A single leucine, on a loop of the target, is touched by all three binding loops (CDRs) of the starting nanobody. The target is the preprotein translocase subunit SecB from Bacteroidota, and the site also spans a strand and nearby helices. The structures and binding effects described here are calculated estimates, which experiments would have to confirm.

Target sequence: MSSKKEENIEFQLINIEILESEIKAPTEPLINNIVFSFDIALEQRFNVEQELIFVICDITVFPQANPEQKLGKYRSNCIFKVNNLNKYITDNKKVNLSDNFIVTINSVALSTTRGLMFSLFKGTFLQRAILPLLDPSQYKKERNKQKPYML

Starting nanobody: QVQLVESGGGLVQAGGSLRLSCAASERTFIPYYMGWFRQAPGKEREFVAAINMLFLGTDYADSVKGRFTISRDNNKNTISLQMNSLKPEDTAVYYCAASNTPLDSSVPEYYKHWGQGTQVTVSS

This is the structural model for those sequences.
């Protein structure tokens, strides 16, 4: 096979749940040109019988200058239907999903969450707190630029 | 709270290999970065390698590039560090760490979860 085709995994985003959303009053006054920072973590869960993958995004928003001052929290669940999921997650718990597929569903989940957070924060003091681009190009800009990406 | 547990340290001759592993206590936990730092006696903690747990990109300190390989096991939230062509200057305590901050993966202050460390000793 001269070019092993990327796994042709048939999937769809079938549902989105908001698990938690919170805006907290600042404990100290915010400055006019505040820079917001984010903590980002995911949870991934599978239901092979129902052919579902759950990608839960767990986001915390705080001032860059004061990481202890939590200003917002957002927890979303993106639910993907993945046809024939049992082909990729076997009884012995092996996960044979390609790196490209994993990056794709994580990217969809984070982009979806960015839009959800924008909607929640509009009209609040967090309205300019936009979840940044989180792909390899954004990561590369934060490095010393001496190392190639490995995707 | 998430706990990180390292394993695989030990004594090895120069030119040899070791494989370190780090497991997170919560199987479903996926931080933004996981990585390895090391500290030799009397020196500051030094970045070794990191992997983006969401997008799978890797980063290495110049001193280990080409010799060390960080990887993630897709079956569980475990990272490994394959250390080849070991040198006496690689002798240190190696720490696994996790960060939720999408900033510079080489900055130890951004890592909020740390393992207890595992000793790697490379003899001449």
């Amino acid at each position: 096979m001269s070019s092993k085709k990327e796994e042709n995994i048939e999937f769809q985003l079938i549902n989105i749940e908001i698990l938690e959303s919170e805006i907290k009053a600042p404990t100290e006054p915010l400055i006019n040109n505040i820079v917001f920072s984010f903590d980002i973590a995911l949870e991934q869960r599978f239901n092979v019988e129902q052919e579902l993958i759950f990608v839960i995004c767990d986001i915390t928003v705080f001032p860059q200058a004061n990481p202890e001052q939590k200003l917002g929290k957002y927890r979303s669940n993106c639910i993907f239907k993945v046809n024939n999921l049992n082909k990729y997650i076997t009884d012995n718990k092996k996960v044979n999903l390609s790196d490209n597929f994993i990056v794709t569903i994580n990217s969809v989940a984070l982009s979806t969450t960015r839009g959800l957070m924008f909607s929640l924060f509009k009209g609040t003091f967090l309205q300019r707190a936009i979840l940044p681009l989180l792909d390899p190009s954004q990561y590369k800009k934060e490095r010393n630029k001496q190392k190639p990406y490995m995707l | 709270q998430v706990q990180l547990v390292e394993s695989g340290g030990g004594l090895v001759q120069a030119g040899g290999s070791l494989r370190l592993s780090c497991a997170a206590s919560e199987r479903t936990f996926i931080p933004y970065y996981m990585g390895w730092f090391r500290q030799a006696p009397g020196k500051e903690r030094e970045f070794v390698a990191a992997i983006n747990m969401l997008f799978l990109g890797t980063d290495y300190a110049d001193s280990v590039k080409g010799r060390f390989t960080i990887s993630r096991d897709n079956n569980k939230n475990t990272i490994s560090l394959q250390m080849n062509s070991l040198k006496p200057e690689d002798t240190a305590v190696y720490y696994c760490a996790a960060s939720n901050t999408p900033l510079d993966s080489s900055v130890p202050e951004y890592y909020k979860h740390w393992g207890q460390g595992t000793q790697v000793t490379v003899s001449s």

Numbering runs sequentially along each chain, without an antibody scheme. The leucine is target Leu134, met by binder Tyr32, Phe55 and Pro102. Each mutant is compared with the parent sequence, meaning the best design so far.

## Mutant 1: CDR2 and CDR3

With p.Leu56Phe and p.Lys112Arg, predicted binding is improved. Binder Leu56 touches only target Asp99, whereas Phe56 also reaches Ile102 and Val103, greasy helix residues that suit an aromatic ring. Binder position 112 goes from no lasting contact to grazing target Pro67. The ring is the likelier contributor, though neither swap is tested alone. Both are kept.

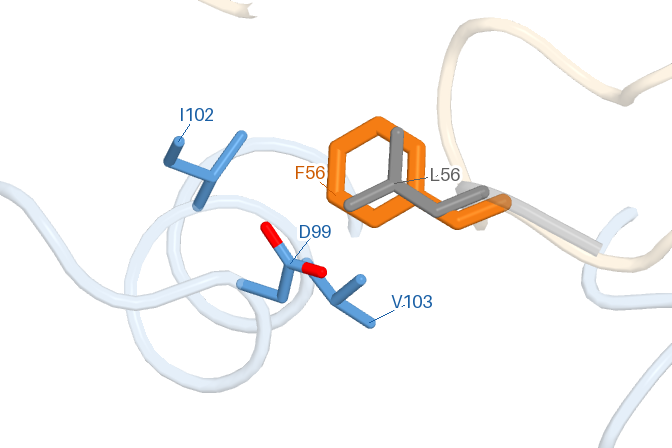
The p.Leu56Phe swap beside target Asp99, Ile102 and Val103, with the old side chain gray, the new one orange and target residues blue. Dashes in these pictures mark polar contacts in a single prediction; the text follows the consensus of the predictions, so the two can differ.

## Mutant 2: CDR3

The single swap p.Asn100Met comes out ahead in the prediction and joins the parent sequence. Like asparagine, methionine lies against target Asp39 and Ile40 and hydrogen-bonds to Ile40, backbone to backbone. It also reaches Ala41, suggesting that a longer, nonpolar side chain covers this strand better.

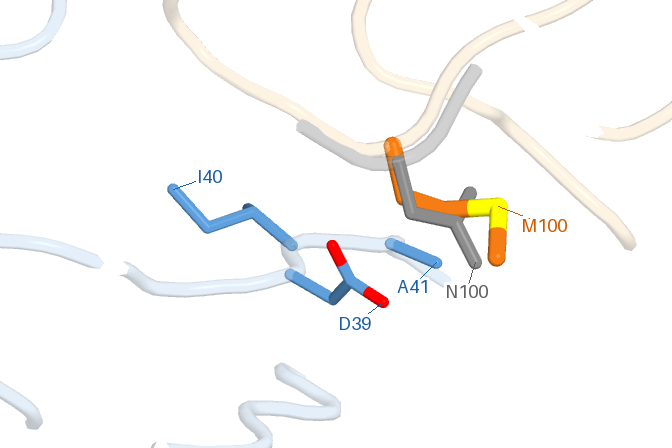
The p.Asn100Met swap with target Asp39, Ile40 and Ala41.

## Mutant 3: all three CDRs

Combining p.Ile30Phe, p.Ser105Asp and p.Arg112Lys sharply reduces predicted binding. In CDR1, Phe30 loses isoleucine's backbone hydrogen bond to target Leu42 and trades contact with Gln44 for Glu43. Lys112 lacks the salt bridge that Arg112 makes to target Asp39 in the parent sequence. Binder Asp105 gains one to target Lys140, but the nanobody shifts, and weaker anchoring on the strand may outweigh that gain. The swaps are dropped.

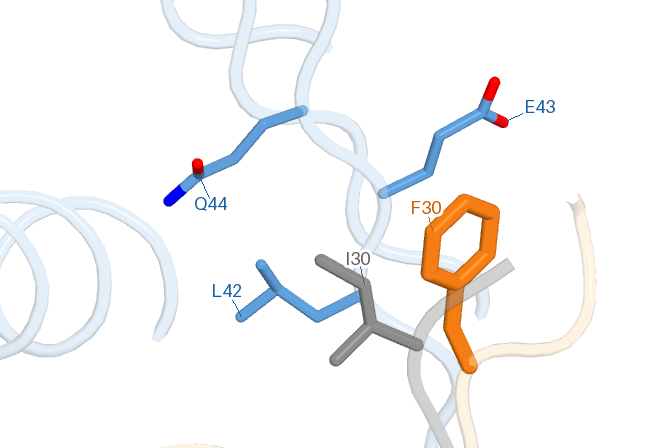
The p.Ile30Phe swap with target Leu42, Glu43 and Gln44.

## Mutant 4: CDR2 and CDR3

The mutant carrying p.Phe55His, p.Ser105Leu and p.Arg112Tyr falls far behind in the prediction and is discarded. It cannot be placed reliably, so its contacts are unknown. Binder Phe55 normally nestles among target Val103, Leu110 and Leu134, where polar histidine plausibly fits poorly. Tyrosine also cannot reproduce Arg112's salt bridge.

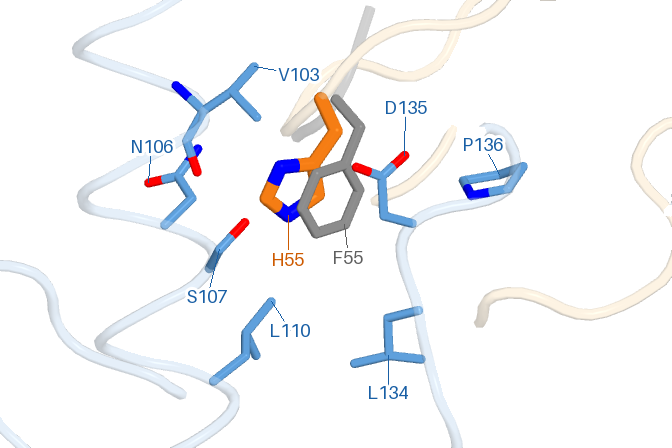
The p.Phe55His swap laid onto the parent pose, with target Val103, Leu110 and Leu134.

## Mutant 5: CDR1 and CDR3

Together, p.Thr28Tyr, p.Tyr33Asn, p.Thr101Ser and p.Leu103Asp improve predicted binding. The nanobody repositions, and Tyr28 rests against target Arg45, whereas threonine met Glu43. Aromatic rings often pair well with arginine. Elsewhere, binder Ser101 gives up a hydrogen bond to target Asp39, Asp103 loses leucine's contact with Pro148, and both Asn33 and Asp103 brush Tyr139. These mixed changes do not clearly explain the gain. All four swaps carry forward.

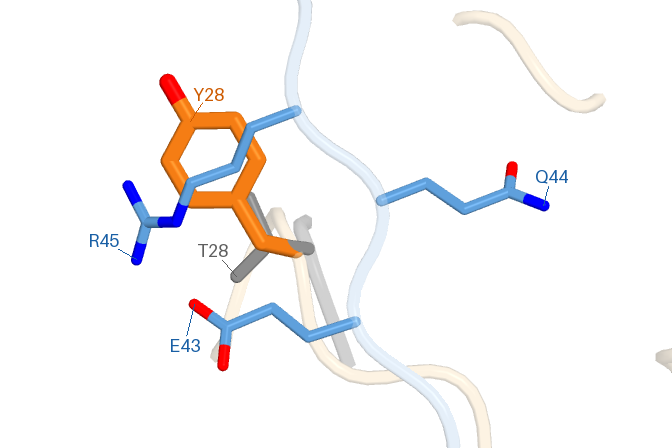
The p.Thr28Tyr swap with target Glu43, Gln44 and Arg45.

## Mutant 6: CDR2 and CDR3

Adding p.Gly57Tyr, p.Asp59Val and p.Ser105Ala puts this mutant ahead in the prediction. Where glycine offered no side chain, Tyr57 spreads across target Leu134, Pro136 and Tyr139. Val59 presses against Tyr139, which aspartate only skimmed, and binder Asn52 gains a hydrogen bond to it. Ala105 remains peripheral. Fuller coverage of this largely nonpolar patch probably helps, and the trio enters the parent sequence.

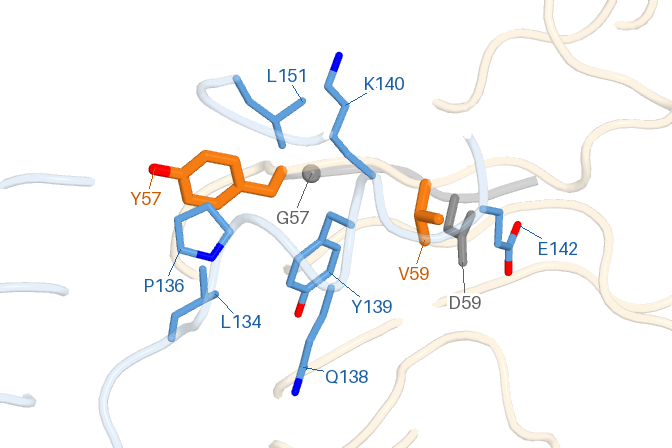
The p.Asp59Val and p.Gly57Tyr swaps with target Leu134, Pro136 and Tyr139.

## Mutant 7: CDR3

Predicted binding is greatly reduced by p.Met100Asn with p.Pro102Phe. Asn100 retains the backbone bond but loses packing against target Ile40 and Ala41. Phe102 adds contacts with target Leu133 and Leu134 and a backbone bond to Phe38, so more contact does not guarantee a better prediction. Losing proline's stiffness may compound the loss of methionine. Neither swap stays.

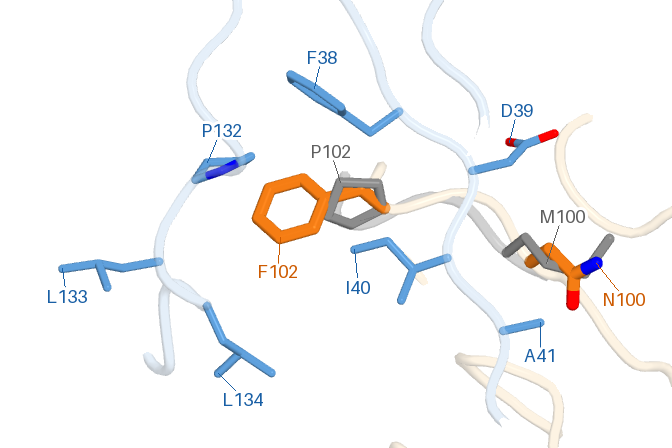
The p.Pro102Phe and p.Met100Asn swaps with target Phe38, Ile40, Ala41 and Leu134.

## Mutant 8: CDR1 and CDR2

The reversions p.Tyr28Thr, p.Tyr57Gly and p.Val59Asp come out behind in the prediction. As the pose moves, binder position 28 lets go of target Arg45, and position 57 leaves Leu134 and Pro136. Thr28 gains a backbone bond to target Gln44 and Asp59 a salt bridge to Arg143, but these apparently cannot replace the aromatic packing. The parent sequence stands.

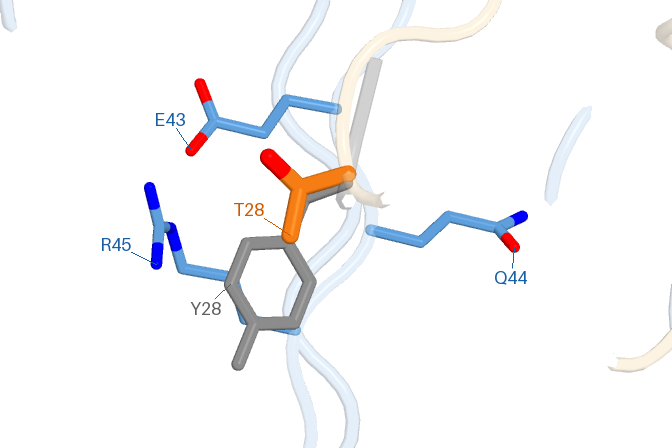
The p.Tyr28Thr swap with target Glu43, Gln44 and Arg45.

## Mutant 9: CDR1 and CDR2

With p.Tyr28Phe, p.Tyr32Arg and p.Leu54Phe, predicted binding is reduced. Phe28 preserves tyrosine's contacts, but Arg32 only skims target Ile40, where Tyr32 sat firmly. Phe54 reaches beyond target Leu42 to Ile40, Leu110 and Leu134. The nanobody shifts, and its Asn33 and Asn52 lose hydrogen bonds to target Tyr139. Added bulk or a charge near greasy residues could be responsible. None is retained.

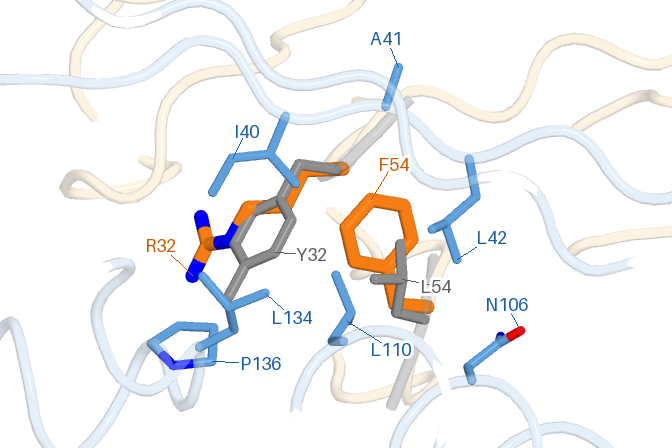
The p.Leu54Phe and p.Tyr32Arg swaps with target Ile40, Leu42, Leu110 and Leu134.

## Mutant 10: all three CDRs

Making p.Tyr28Thr, p.Tyr57Gly, p.Val59Asp and p.Met100Asn leaves the design far behind in the prediction, and it is set aside. Contacts with target Arg45, Ala41 and the patch around Pro136 fall away. Only Asn100 distinguishes this from mutant 8, so the steeper decline again supports methionine there.

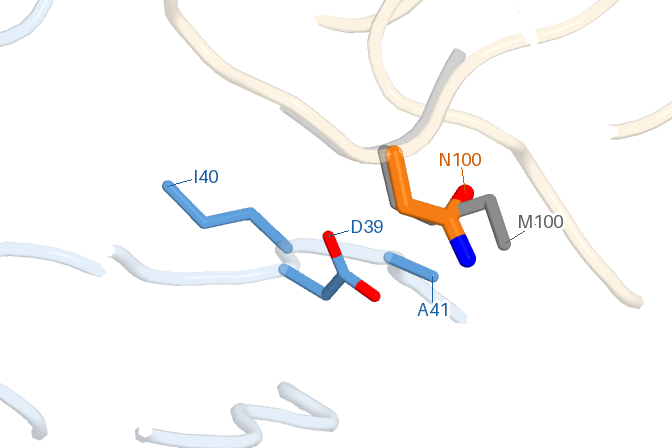
The p.Met100Asn swap with target Asp39, Ile40 and Ala41.

## Mutant 11: all three CDRs

For p.Tyr28Pro, p.Leu54Arg and p.Pro102Leu, predicted binding is heavily reduced, and the mutant is dropped. No dependable pose emerges. Possible causes include losing the ring beside target Arg45, putting a charge against Leu42, and loosening CDR3 where proline meets target Ile40 and Pro132.

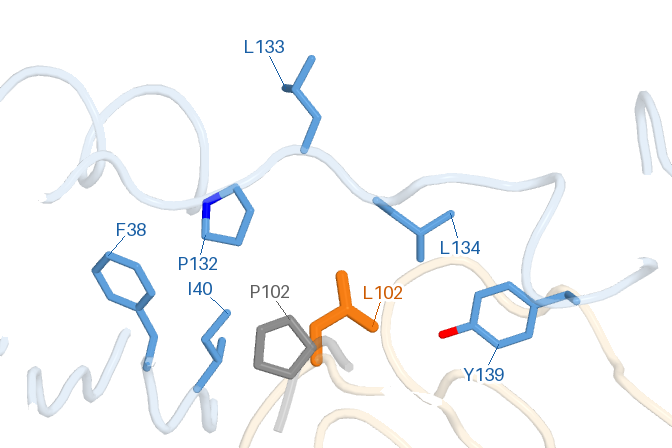
The p.Pro102Leu swap laid onto the parent pose, with target Ile40, Pro132 and Leu134.

## Mutant 12: CDR2

On its own, p.Thr58Asp leaves predicted binding essentially unchanged. Threonine grazes target Tyr139 and Leu151, while aspartate grazes Tyr139 and Lys140 without forming a salt bridge. This position seems too peripheral for the charge to matter, and Thr58 stays.

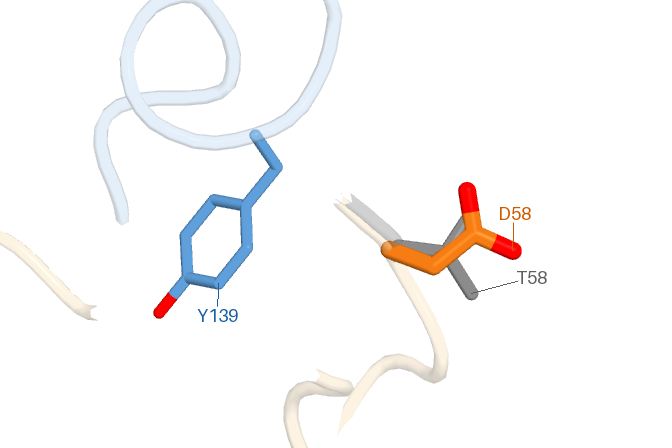
The p.Thr58Asp swap with target Tyr139.

## Mutant 13: all three CDRs

The set p.Ile30Trp, p.Tyr57Ile and p.Met100Pro comes out far behind in the prediction. Trp30 keeps isoleucine's contacts, but Ile57 no longer reaches target Leu134 or Pro136, and Pro100 loses packing against Ile40 and Ala41. Binder Asn52 also loses its bond to target Tyr139. Thinner coverage of both patches is a reasonable explanation. The parent sequence is kept.

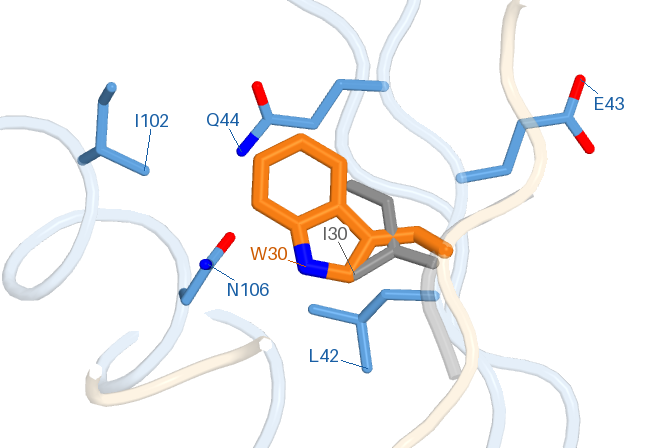
The p.Ile30Trp swap with target Leu42, Glu43 and Gln44.

## Mutant 14: CDR2 and CDR3

Pairing p.Phe56Trp with p.Asp104Leu reduces predicted binding, and both are discarded. Trp56 meets the same helix residues as phenylalanine, while Leu104 settles against target Gln138, which aspartate only brushed. The nanobody moves, losing the salt bridge from its framework Arg72 to target Asp99 and the Asn52 hydrogen bond. Either swap could drive that displacement.

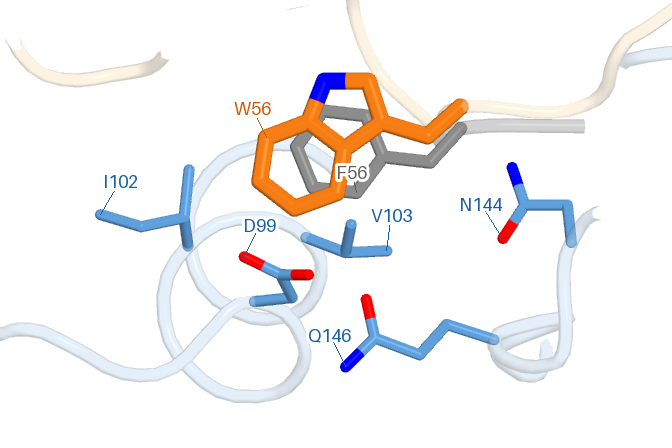
The p.Phe56Trp swap with target Asp99, Ile102 and Val103.

## Mutant 15: CDR1 and CDR2

With p.Ile30Leu and p.Thr58Pro, the design comes out behind in the prediction and is not adopted. Leu30 preserves the contacts with target Leu42 and Gln44, and Pro58, like threonine, stays at the fringe. The contacts do not explain the decline, though proline might distort CDR2.

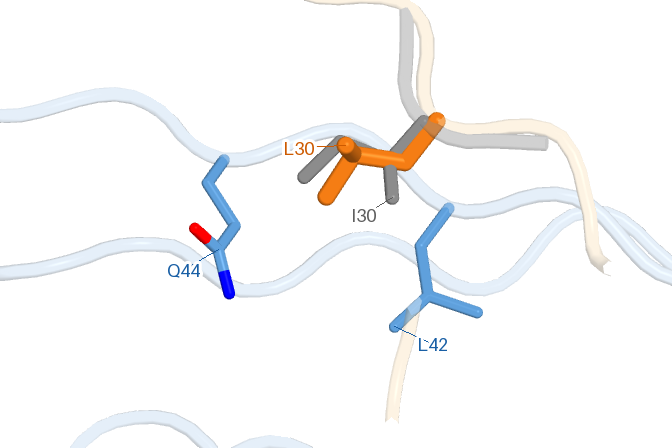
The p.Ile30Leu swap with target Leu42 and Gln44.

## What the predictions favor

The best design is mutant 6, which is predicted to bind far better than the starting nanobody.

Its sequence: QVQLVESGGGLVQAGGSLRLSCAASERYFIPYNMGWFRQAPGKEREFVAAINMLFFYTVYADSVKGRFTISRDNNKNTISLQMNSLKPEDTAVYYCAASMSPDDASVPEYYRHWGQGTQVTVSS

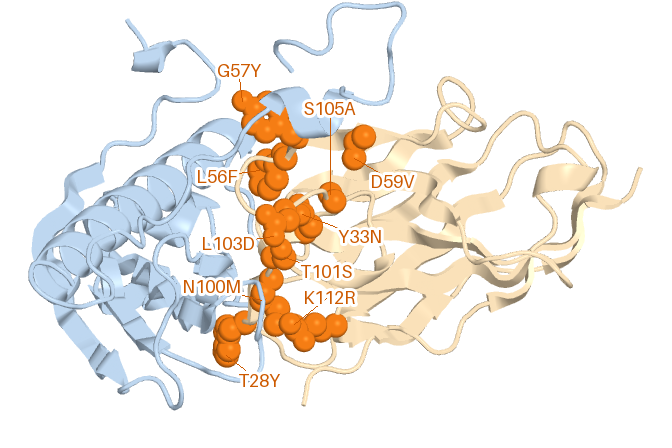
The whole complex, with the target pale blue, the binder pale orange and side chains that differ from the start as orange spheres.

Along the target strand, the predictions favor backbone hydrogen bonds from binder Ile30 and Met100, with methionine's long nonpolar side chain covering target Ile40 and Ala41. Methionine has the clearest support, because the other retained swaps came in groups. Binder Tyr32 and Pro102 also cover Ile40, Leu54 meets Leu42, and aromatic Tyr28 lies against Arg45.

Across the helices and the Leu134 loop, they favor aromatic rings at binder positions 55, 56 and 57, with small nonpolar Val59 and hydrogen-bonding Asn33 and Asn52 beside target Tyr139.

The combinations to avoid put polar or charged side chains at binder positions 54 and 55, arginine at 32, or smaller residues at 28 and 57, or replace Ile30, Met100 or Pro102. Extra bulk and new salt bridges are no substitute, in these predictions, for keeping the strand and the nonpolar patches covered together.